Our target is a bacterial VOC family protein, with this sequence: MSAVRYFVDDVQQAIAFYRDVLEFELIAQYGPAMAIVRHGSLTLWLAGPRSSAAQPTAEGEIPSAGGWNRIVVTTDDLKSRLPGIEAAGCVIRVPLRTGPGGSQLVIQDPSGNCIELFEEG

We start from this antibody Fv, numbered sequentially along each chain: VH: EVQLVQSGAEVKKPGSSVKVSCKASGGTAIYHATSWVRQAPGQGLEWMGVIITNLGVTDYAQKFQGRVTITADESTSTAYMELSSLRSEDTAVYYCAREELTTDGELEAYWGQGTLVTVSS VL: NFMLTQPHSVSESPGKTVTISCTRSSGSIGISFVQWYQQRPGSAPTTVIYRNSNRQSGVPDRFSGSIDSSSNSASLTISGLKTEDEADYYCQSSDFRTYYSVFGGGTKLTVL

Backbone model:
Amino acid sequence: MSAVRYFVDDVQQAIAFYRDVLEFELIAQYGPAMAIVRHGSLTLWLAGPRSSAAQPTAEGEIPSAGGWNRIVVTTDDLKSRLPGIEAAGCVIRVPLRTGPGGSQLVIQDPSGNCIELFEEG
Amino acid sequence: EVQLVQSGAEVKKPGSSVKVSCKASGGTAIYHATSWVRQAPGQGLEWMGVIITNLGVTDYAQKFQGRVTITADESTSTAYMELSSLRSEDTAVYYCAREELTTDGELEAYWGQGTLVTVSS
Amino acid sequence: NFMLTQPHSVSESPGKTVTISCTRSSGSIGISFVQWYQQRPGSAPTTVIYRNSNRQSGVPDRFSGSIDSSSNSASLTISGLKTEDEADYYCQSSDFRTYYSVFGGGTKLTVL
């Protein structure tokens, strides 16, 4: 199995966001340290500040959210989901764009991780 | 299938310590959590604490804080629970319970056979 | 911290259906997963239900788990009762803010 690890500021807040806003399924929760959520075949590891993975490296680098690499979640009728996304207070990093291949929206979770919502054209 | 085998029964004096082992065999866990649970004669299950080595987590029930130490040796797939300052009310069957996240993304839980610890006054 | 309350005992005839409740004292029952364990006399517990409603491998489909937010409780339902179902049943859940786990007091199921 392969997975993506996202660093989050608060594991419980992240679970609520992925489950309630993006319809992910909660698979496992390890207290405040980590959770595992799934959407279809995509497995996402939500690593909190207490997890071993979130600790500084020997060189002093602190793992964090905020990059442009992102998971892609396909959806039907992306335009109809936008009001709910806005009501949830999500930061929109790339506004809804529609082209020949489909529609794209890039948002951030509460910790600043990017998520792409994509509807095929 | 994961199998958990615990160390044998022990008879202890008040004020002494006991260390129970729990060896796991089989399984292909990405993450696992090992909890220790006890059951006094005629009573229900009582959670004592947990270790999640992949996450750097060890935690204990308030009742046992200061008397219980849970450790693990990943090279032998063995968890340990040590309870100190024993008294007669610590007479119980001590179980290890292991929750595993498999490579297929399924969550499964297994129990050891139990270890009877008798504290004779 | 919170408690999980189960009835002390339930009984029912073979072939019938029984439901064992597990009520959470504080915080929503749905905030964390509920597990169910079976313990036959003289034996270690075994897992019946995990993550509220998923059956452990090898558990018959006549065992089912559910959550009810209105009563803040979980339920284990056993249909088509058999004499081998006679056991103690424990629910378990956790406090998601800590690693702390709580067991219900247990329910003795008698199959008459």
């Amino acid at each position: 199995m392969s997975a993506v690890r996202y660093f989050v500021d608060d594991v419980q807040q992240a679970i609520a966001f992925y489950r309630d806003v993006l319809e992910f399924e909660l698979i496992a929760q390890y207290g405040p340290a980590m959770a595992i959520v799934r959407h279809g075949s995509l497995t996402l590891w939500l690593a909190g500040p207490r997890s071993s993975a979130a600790q500084p490296t020997a060189e002093g680098e602190i793992p964090s959210a905020g990059g442009w690499n992102r998971i892609v979640v396909t959806t039907d009728d992306l335009k109809s989901r936008l009001p709910g996304i806005e009501a949830a207070g999500c930061v929109i990093r790339v506004p809804l764009r529609t082209g020949p291949g489909g529609s794209q929206l890039v948002i951030q979770d509460p910790s600043g991780n990017c998520i792409e919502l994509f509807e095929e054209g | 299938e994961v199998q958990l085998v615990q160390s044998g029964a022990e008879v202890k004096k008040p004020g002494s310590s006991v260390k129970v082992s729990c060896k796991a065999s089989g399984g292909t866990a990405i993450y696992h959590a090992t909890s220790w649970v006890r059951q006094a004669p005629g009573q229900g299950l009582e959670w004592m604490g947990v270790i999640i080595t992949n996450l750097g987590v060890t935690d204990y029930a308030q009742k046992f804080q200061g008397r219980v130490t849970i450790t693990a040796d990943e090279s032998t797939s063995t968890a340990y629970m040590e309870l100190s300052s024993l008294r007669s009310e610590d007479t119980a069957v001590y179980y290890c319970a292991r929750e595993e996240l498999t490579t297929d993304g399924e969550l499964e839980a297994y129990w050891g056979q139990g270890t009877l610890v008798t504290v004779s006054s | 911290n919170f408690m999980l309350t189960q009835p002390h005992s339930v009984s029912e005839s073979p072939g019938k259906t029984v439901t064992i409740s597990c009520t959470r004292s504080s915080g929503s029952i749905g905030i964390s997963f509920v597990q169910w364990y079976q313990q036959r006399p003289g034996s270690a517990p075994t897992t019946v239900i995990y993550r509220n409603s998923n059956r452990q491998s090898g558990v018959p489909d006549r065992f089912s788990g559910s959550i009810d937010s209105s009563s803040n409780s979980a339920s284990l339902t056993i249909s088509g009762l058999k004499t081998e179902d006679e056991a103690d049943y424990y629910c378990q859940s956790s406090d998601f803010r800590t690693y702390y786990s709580v067991f219900g007091g247990g329910t003795k199921l008698t199959v008459l």

Every structure and change in binding described here is a computed prediction, not a measurement.

Let's begin with light-chain R51I, in CDR-L2. The arginine forms a salt bridge with the target's Glu25, hydrogen-bonds to the backbone of Leu26 and rests against Ile27, but it also sits near the like charge of Arg38. Grafting R51I onto the starting design, our baseline, leaves its predicted grip about the same. The isoleucine lies against Leu26, and losing the polar bonds may be offset by relief from repulsion. We keep the arginine.

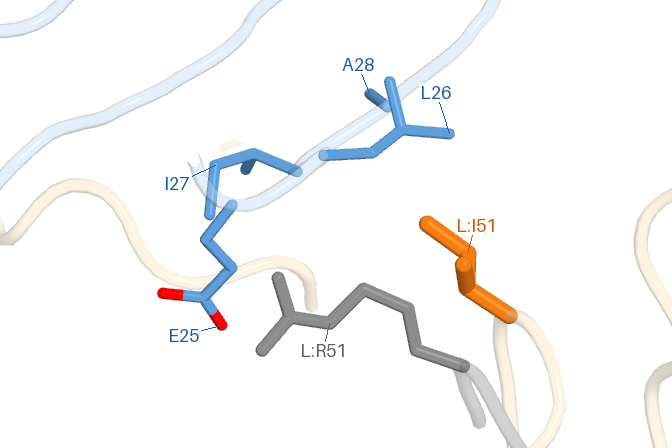
Light-chain R51I, with the old side chain in gray, the new one in orange, and target Glu25, Leu26, Ile27 and Ala28 in blue. These views use one predicted model apiece and draw its polar contacts as dashes; the text counts only contacts that most of the models share.

The next candidate is light-chain T98Q, in CDR-L3, where threonine only grazes the target's loop at Gly31 and Pro32. The T98Q form is predicted to grip less tightly. No reliable bound structure emerges, so we have no contacts to explain the loss.

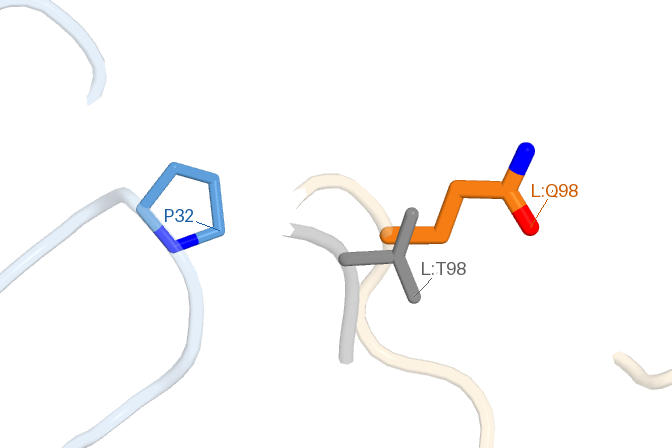
Light-chain T98Q beside target Pro32.

One residue along, we have light-chain Y99V. This tyrosine lies across the target's Tyr30, Gly31, Pro32 and Ala33. The computed effect on binding is detrimental. We can't say with confidence how this candidate sits, but a short, branched valine probably cannot cover the stretch that a flat ring does.

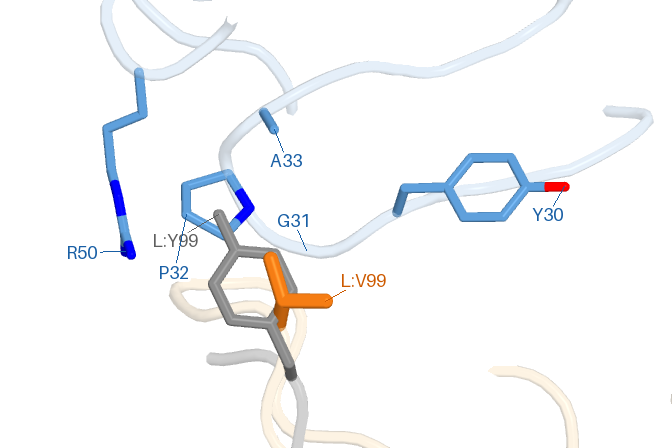
Light-chain Y99V with target Tyr30, Gly31, Pro32, Ala33 and Arg50.

Now consider heavy-chain Y31I, in CDR-H1. The tyrosine here meets a hydrophobic patch made of the target's Tyr30, Met34, Ile36 and Trp45. This mutation yields a tighter predicted binder, which becomes the baseline. Isoleucine gives up Ile36 and keeps the other partners, so added contact doesn't explain the gain. Perhaps a compact, wholly nonpolar side chain settles more comfortably among those large residues.

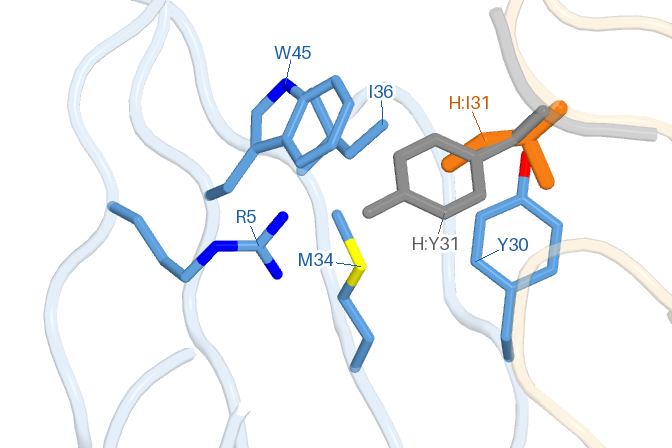
Heavy-chain Y31I with target Tyr30, Met34, Ile36 and Trp45.

In CDR-H2 we try heavy-chain I52Y, replacing an isoleucine that leans on the target's Tyr30. Adding it to the baseline loosens the modelled grip. The bound arrangement is uncertain, so it is only a guess that the larger ring lacks room.

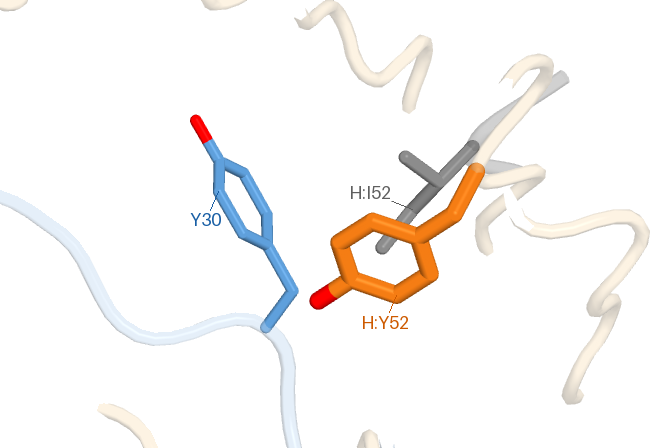
Heavy-chain I52Y next to target Tyr30.

Back in CDR-L3, light-chain Y99W puts a double ring where tyrosine covers the target from Tyr30 to Ala33. The Y99W form is expected to hold the target far less tightly. There is no trustworthy structure to inspect, but being aromatic is apparently not enough, and the indole may be too bulky for this loop.

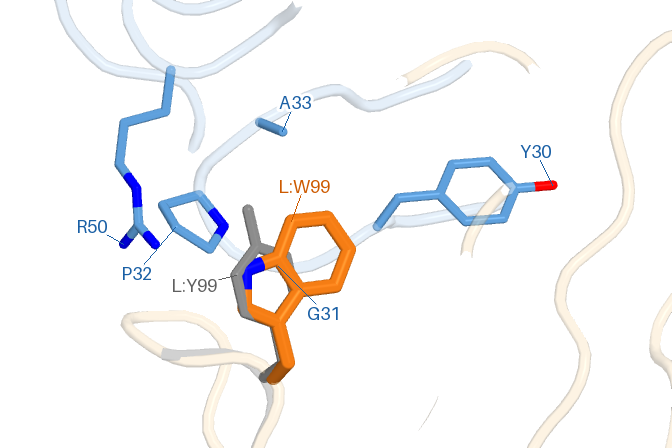
Light-chain Y99W with target Tyr30 through Ala33 and Arg50.

What about heavy-chain N54L? This CDR-H2 asparagine just brushes the target's Ser52 in the baseline. The predicted effect is roughly neutral, and the asparagine stays. The leucine hydrogen-bonds to Ser52 through its backbone, while light-chain Arg51 loses its bond to target Leu26. A backbone bond needs no particular side chain, which may explain the tolerance.

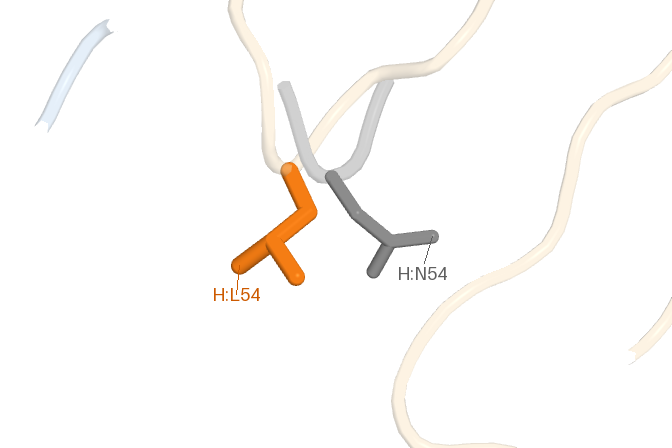
Heavy-chain N54L, with no target residue near enough to be drawn.

We move to CDR-H3 for heavy-chain L101P, where leucine presses against the target's Ile36. Applied to the baseline, it yields a looser predicted binder. Proline only skims Ile36 and Tyr30. Elsewhere, heavy-chain Asn54 gains a backbone bond to target Ser52, but heavy-chain Ile30 loses target Met1. Proline likely lacks the reach of leucine, and its rigid ring may also reshape the loop.

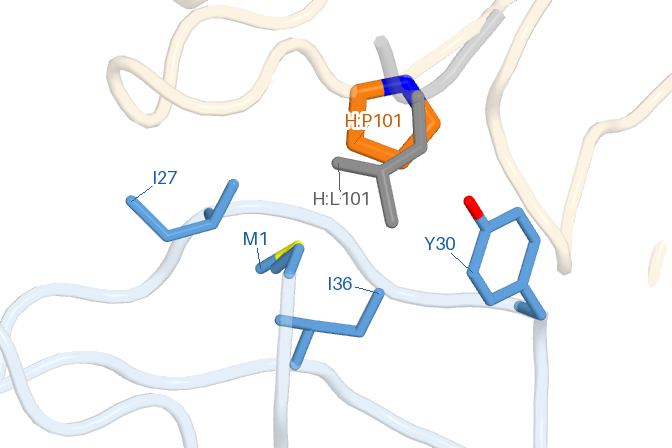
Heavy-chain L101P with target Met1, Ile27, Tyr30 and Ile36.

Our next candidate, light-chain Y99T, trades the ring lying along target Tyr30 to Ala33 for a small side chain that also carries a hydroxyl. Putting it into the baseline weakens the computed grip. Threonine makes only glancing contact with Tyr30 and Gly31 and misses Pro32 and Ala33. That suggests a hydroxyl is no substitute for the ring's broad surface.

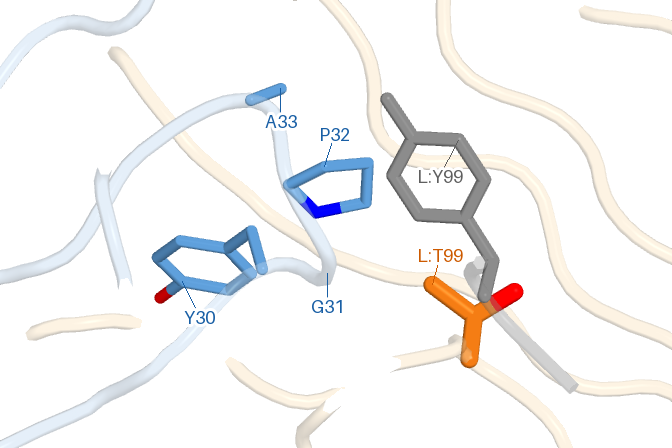
Light-chain Y99T with target Tyr30, Gly31, Pro32 and Ala33.

Heavy-chain I52P takes us back to the isoleucine resting on the target's Tyr30. The I52P form is predicted to grip less firmly. Proline keeps no consistent contact with the target, and heavy-chain Ile30 comes away from target Met1. Taken with the tyrosine result, this position seems to need enough length to reach Tyr30 without much extra bulk.

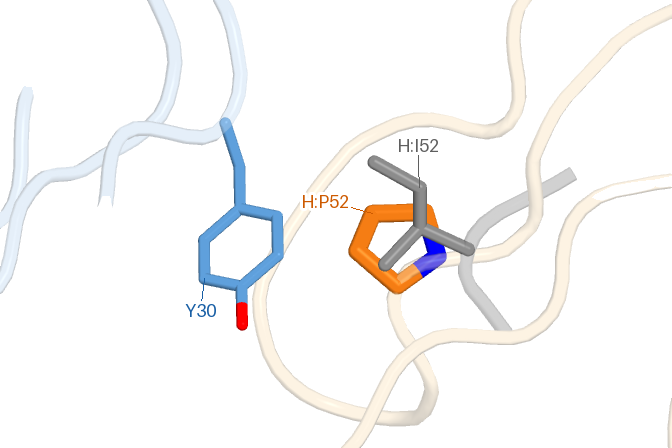
Heavy-chain I52P with target Tyr30.

Now take light-chain Y99F, which removes the hydroxyl from the tyrosine spanning target Tyr30 to Ala33. Its effect on predicted binding is favorable, and it joins heavy-chain Y31I in the baseline. Phenylalanine covers the same residues, while light-chain Arg51 loses its salt bridge to target Glu25 and its bond to Leu26. The contacts alone don't account for the gain, but a plain ring may keep the fit while avoiding the cost of partly burying a polar group.

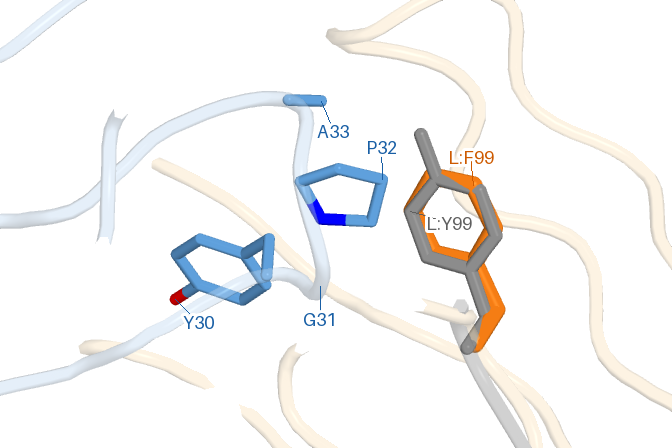
Light-chain Y99F with target Tyr30, Gly31, Pro32 and Ala33.

At the same position, light-chain F99N puts an amide in place of the phenyl ring on target Tyr30 to Ala33. This mutation gives a far looser predicted binder. Asparagine hydrogen-bonds to the backbone of Gly31, but the packing is gone, and light-chain Ile31 loses target Gln12. The heavy chain even picks up contacts, with the target's Met1, Arg38 and Ser52. Evidently these additions cannot replace a nonpolar face laid against the loop.

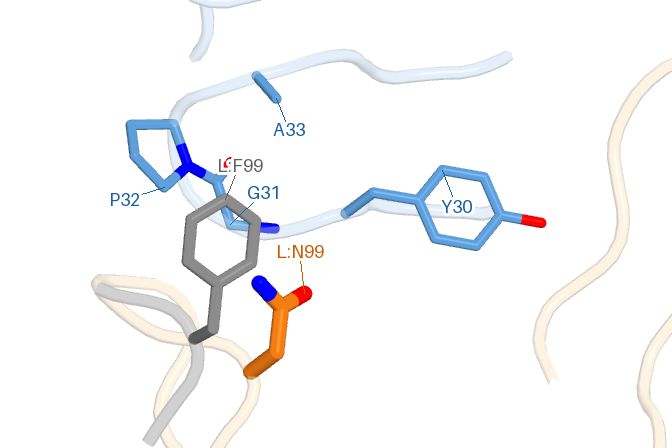
Light-chain F99N with target Tyr30, Gly31, Pro32 and Ala33.

Turn to heavy-chain L55W, in CDR-H2, where leucine nestles against the target's Tyr30 and Met34. Grafting it onto the baseline greatly loosens the modelled grip. Tryptophan keeps Met34 and reaches Ser52, but leaves Tyr30. Heavy-chain Ala33 now touches that tyrosine, and light-chain Arg51 meets target Ile27, without making up the loss. The large ring probably cannot fit where leucine did.

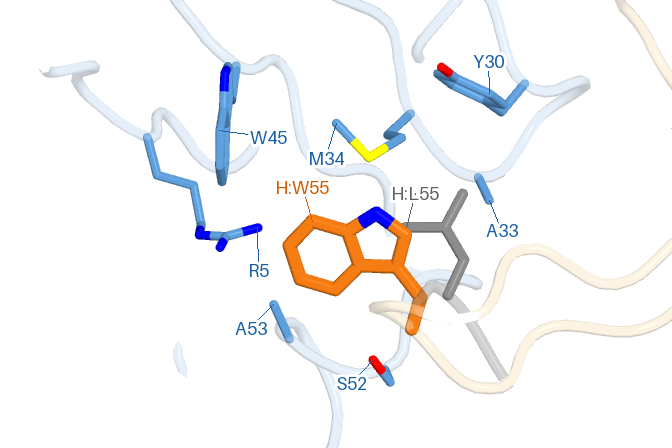
Heavy-chain L55W with target Tyr30, Met34, Trp45 and Ser52.

Then we have heavy-chain G105L, in CDR-H3. In the baseline, this glycine has only faint contact with the target's Met1, Ile27 and Arg38. The G105L form is predicted to grip more tightly, so we carry it forward. Leucine settles against Ile27 and Arg38, plausibly filling space that glycine left empty. Remember that arginine, despite its charged tip, has a hydrocarbon stem that suits a nonpolar neighbor.

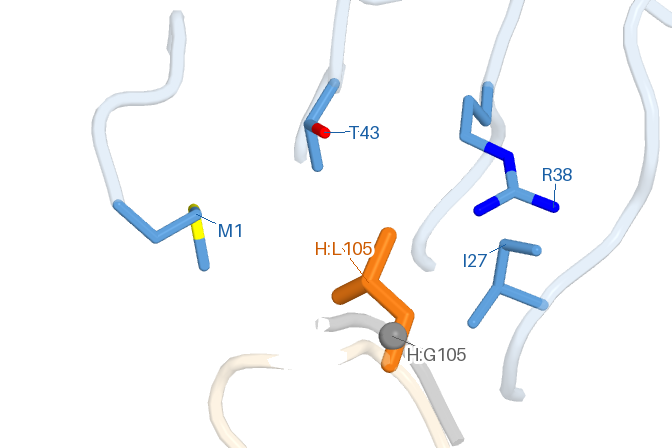
Heavy-chain G105L with target Met1, Ile27, Arg38 and Thr43.

That leaves us with the best design overall, carrying heavy-chain Y31I/G105L and light-chain Y99F. It is predicted to bind far better than the starting design, and its interface is modelled with confidence.

Here is its sequence: VH: EVQLVQSGAEVKKPGSSVKVSCKASGGTAIIHATSWVRQAPGQGLEWMGVIITNLGVTDYAQKFQGRVTITADESTSTAYMELSSLRSEDTAVYYCAREELTTDLELEAYWGQGTLVTVSS VL: NFMLTQPHSVSESPGKTVTISCTRSSGSIGISFVQWYQQRPGSAPTTVIYRNSNRQSGVPDRFSGSIDSSSNSASLTISGLKTEDEADYYCQSSDFRTFYSVFGGGTKLTVL

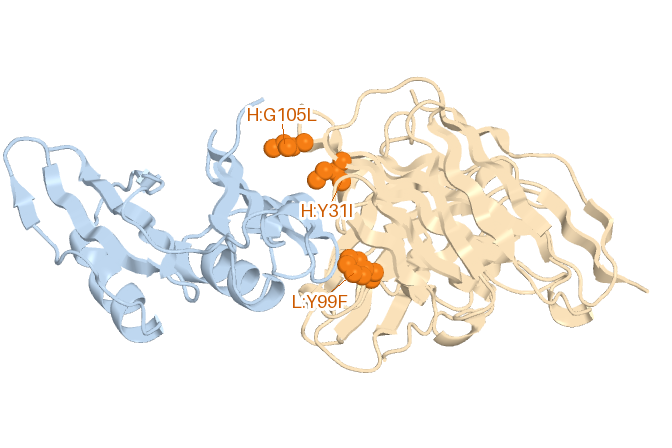
The whole final complex, with the target in pale blue, the binder in pale orange, and the side chains that differ from the start as orange spheres.

So what does this target want? The predictions favor nonpolar side chains of closely matched size, especially around its Tyr30. Heavy-chain Ile31, Ile52 and Leu55 all converge there, with Leu55 also touching target Met34 and sharing a backbone hydrogen bond with Ser52. At light-chain position 99, they favor a plain phenyl ring over the target's Tyr30 to Ala33. At heavy-chain position 105, they favor a leucine that reaches target Ile27 and Arg38.

Around those positions, heavy-chain Ile30 meets target Met1 and Trp45, and heavy-chain Leu107 meets target Ala28. Light-chain Phe33 covers target Leu26 and Ile27, while light-chain Ile31 and Phe96 rest on target Gln12. None of these was varied, so their preferences remain open. Light-chain position 51 and heavy-chain position 54 each tolerate the aliphatic replacement tried, with no predicted benefit.

The predictions argue against tyrosine at heavy-chain position 52, tryptophan at 55, and proline at 52 or 101. On the light chain, they disfavor glutamine at 98, and either tryptophan or a small side chain at 99, even one that adds a hydrogen bond.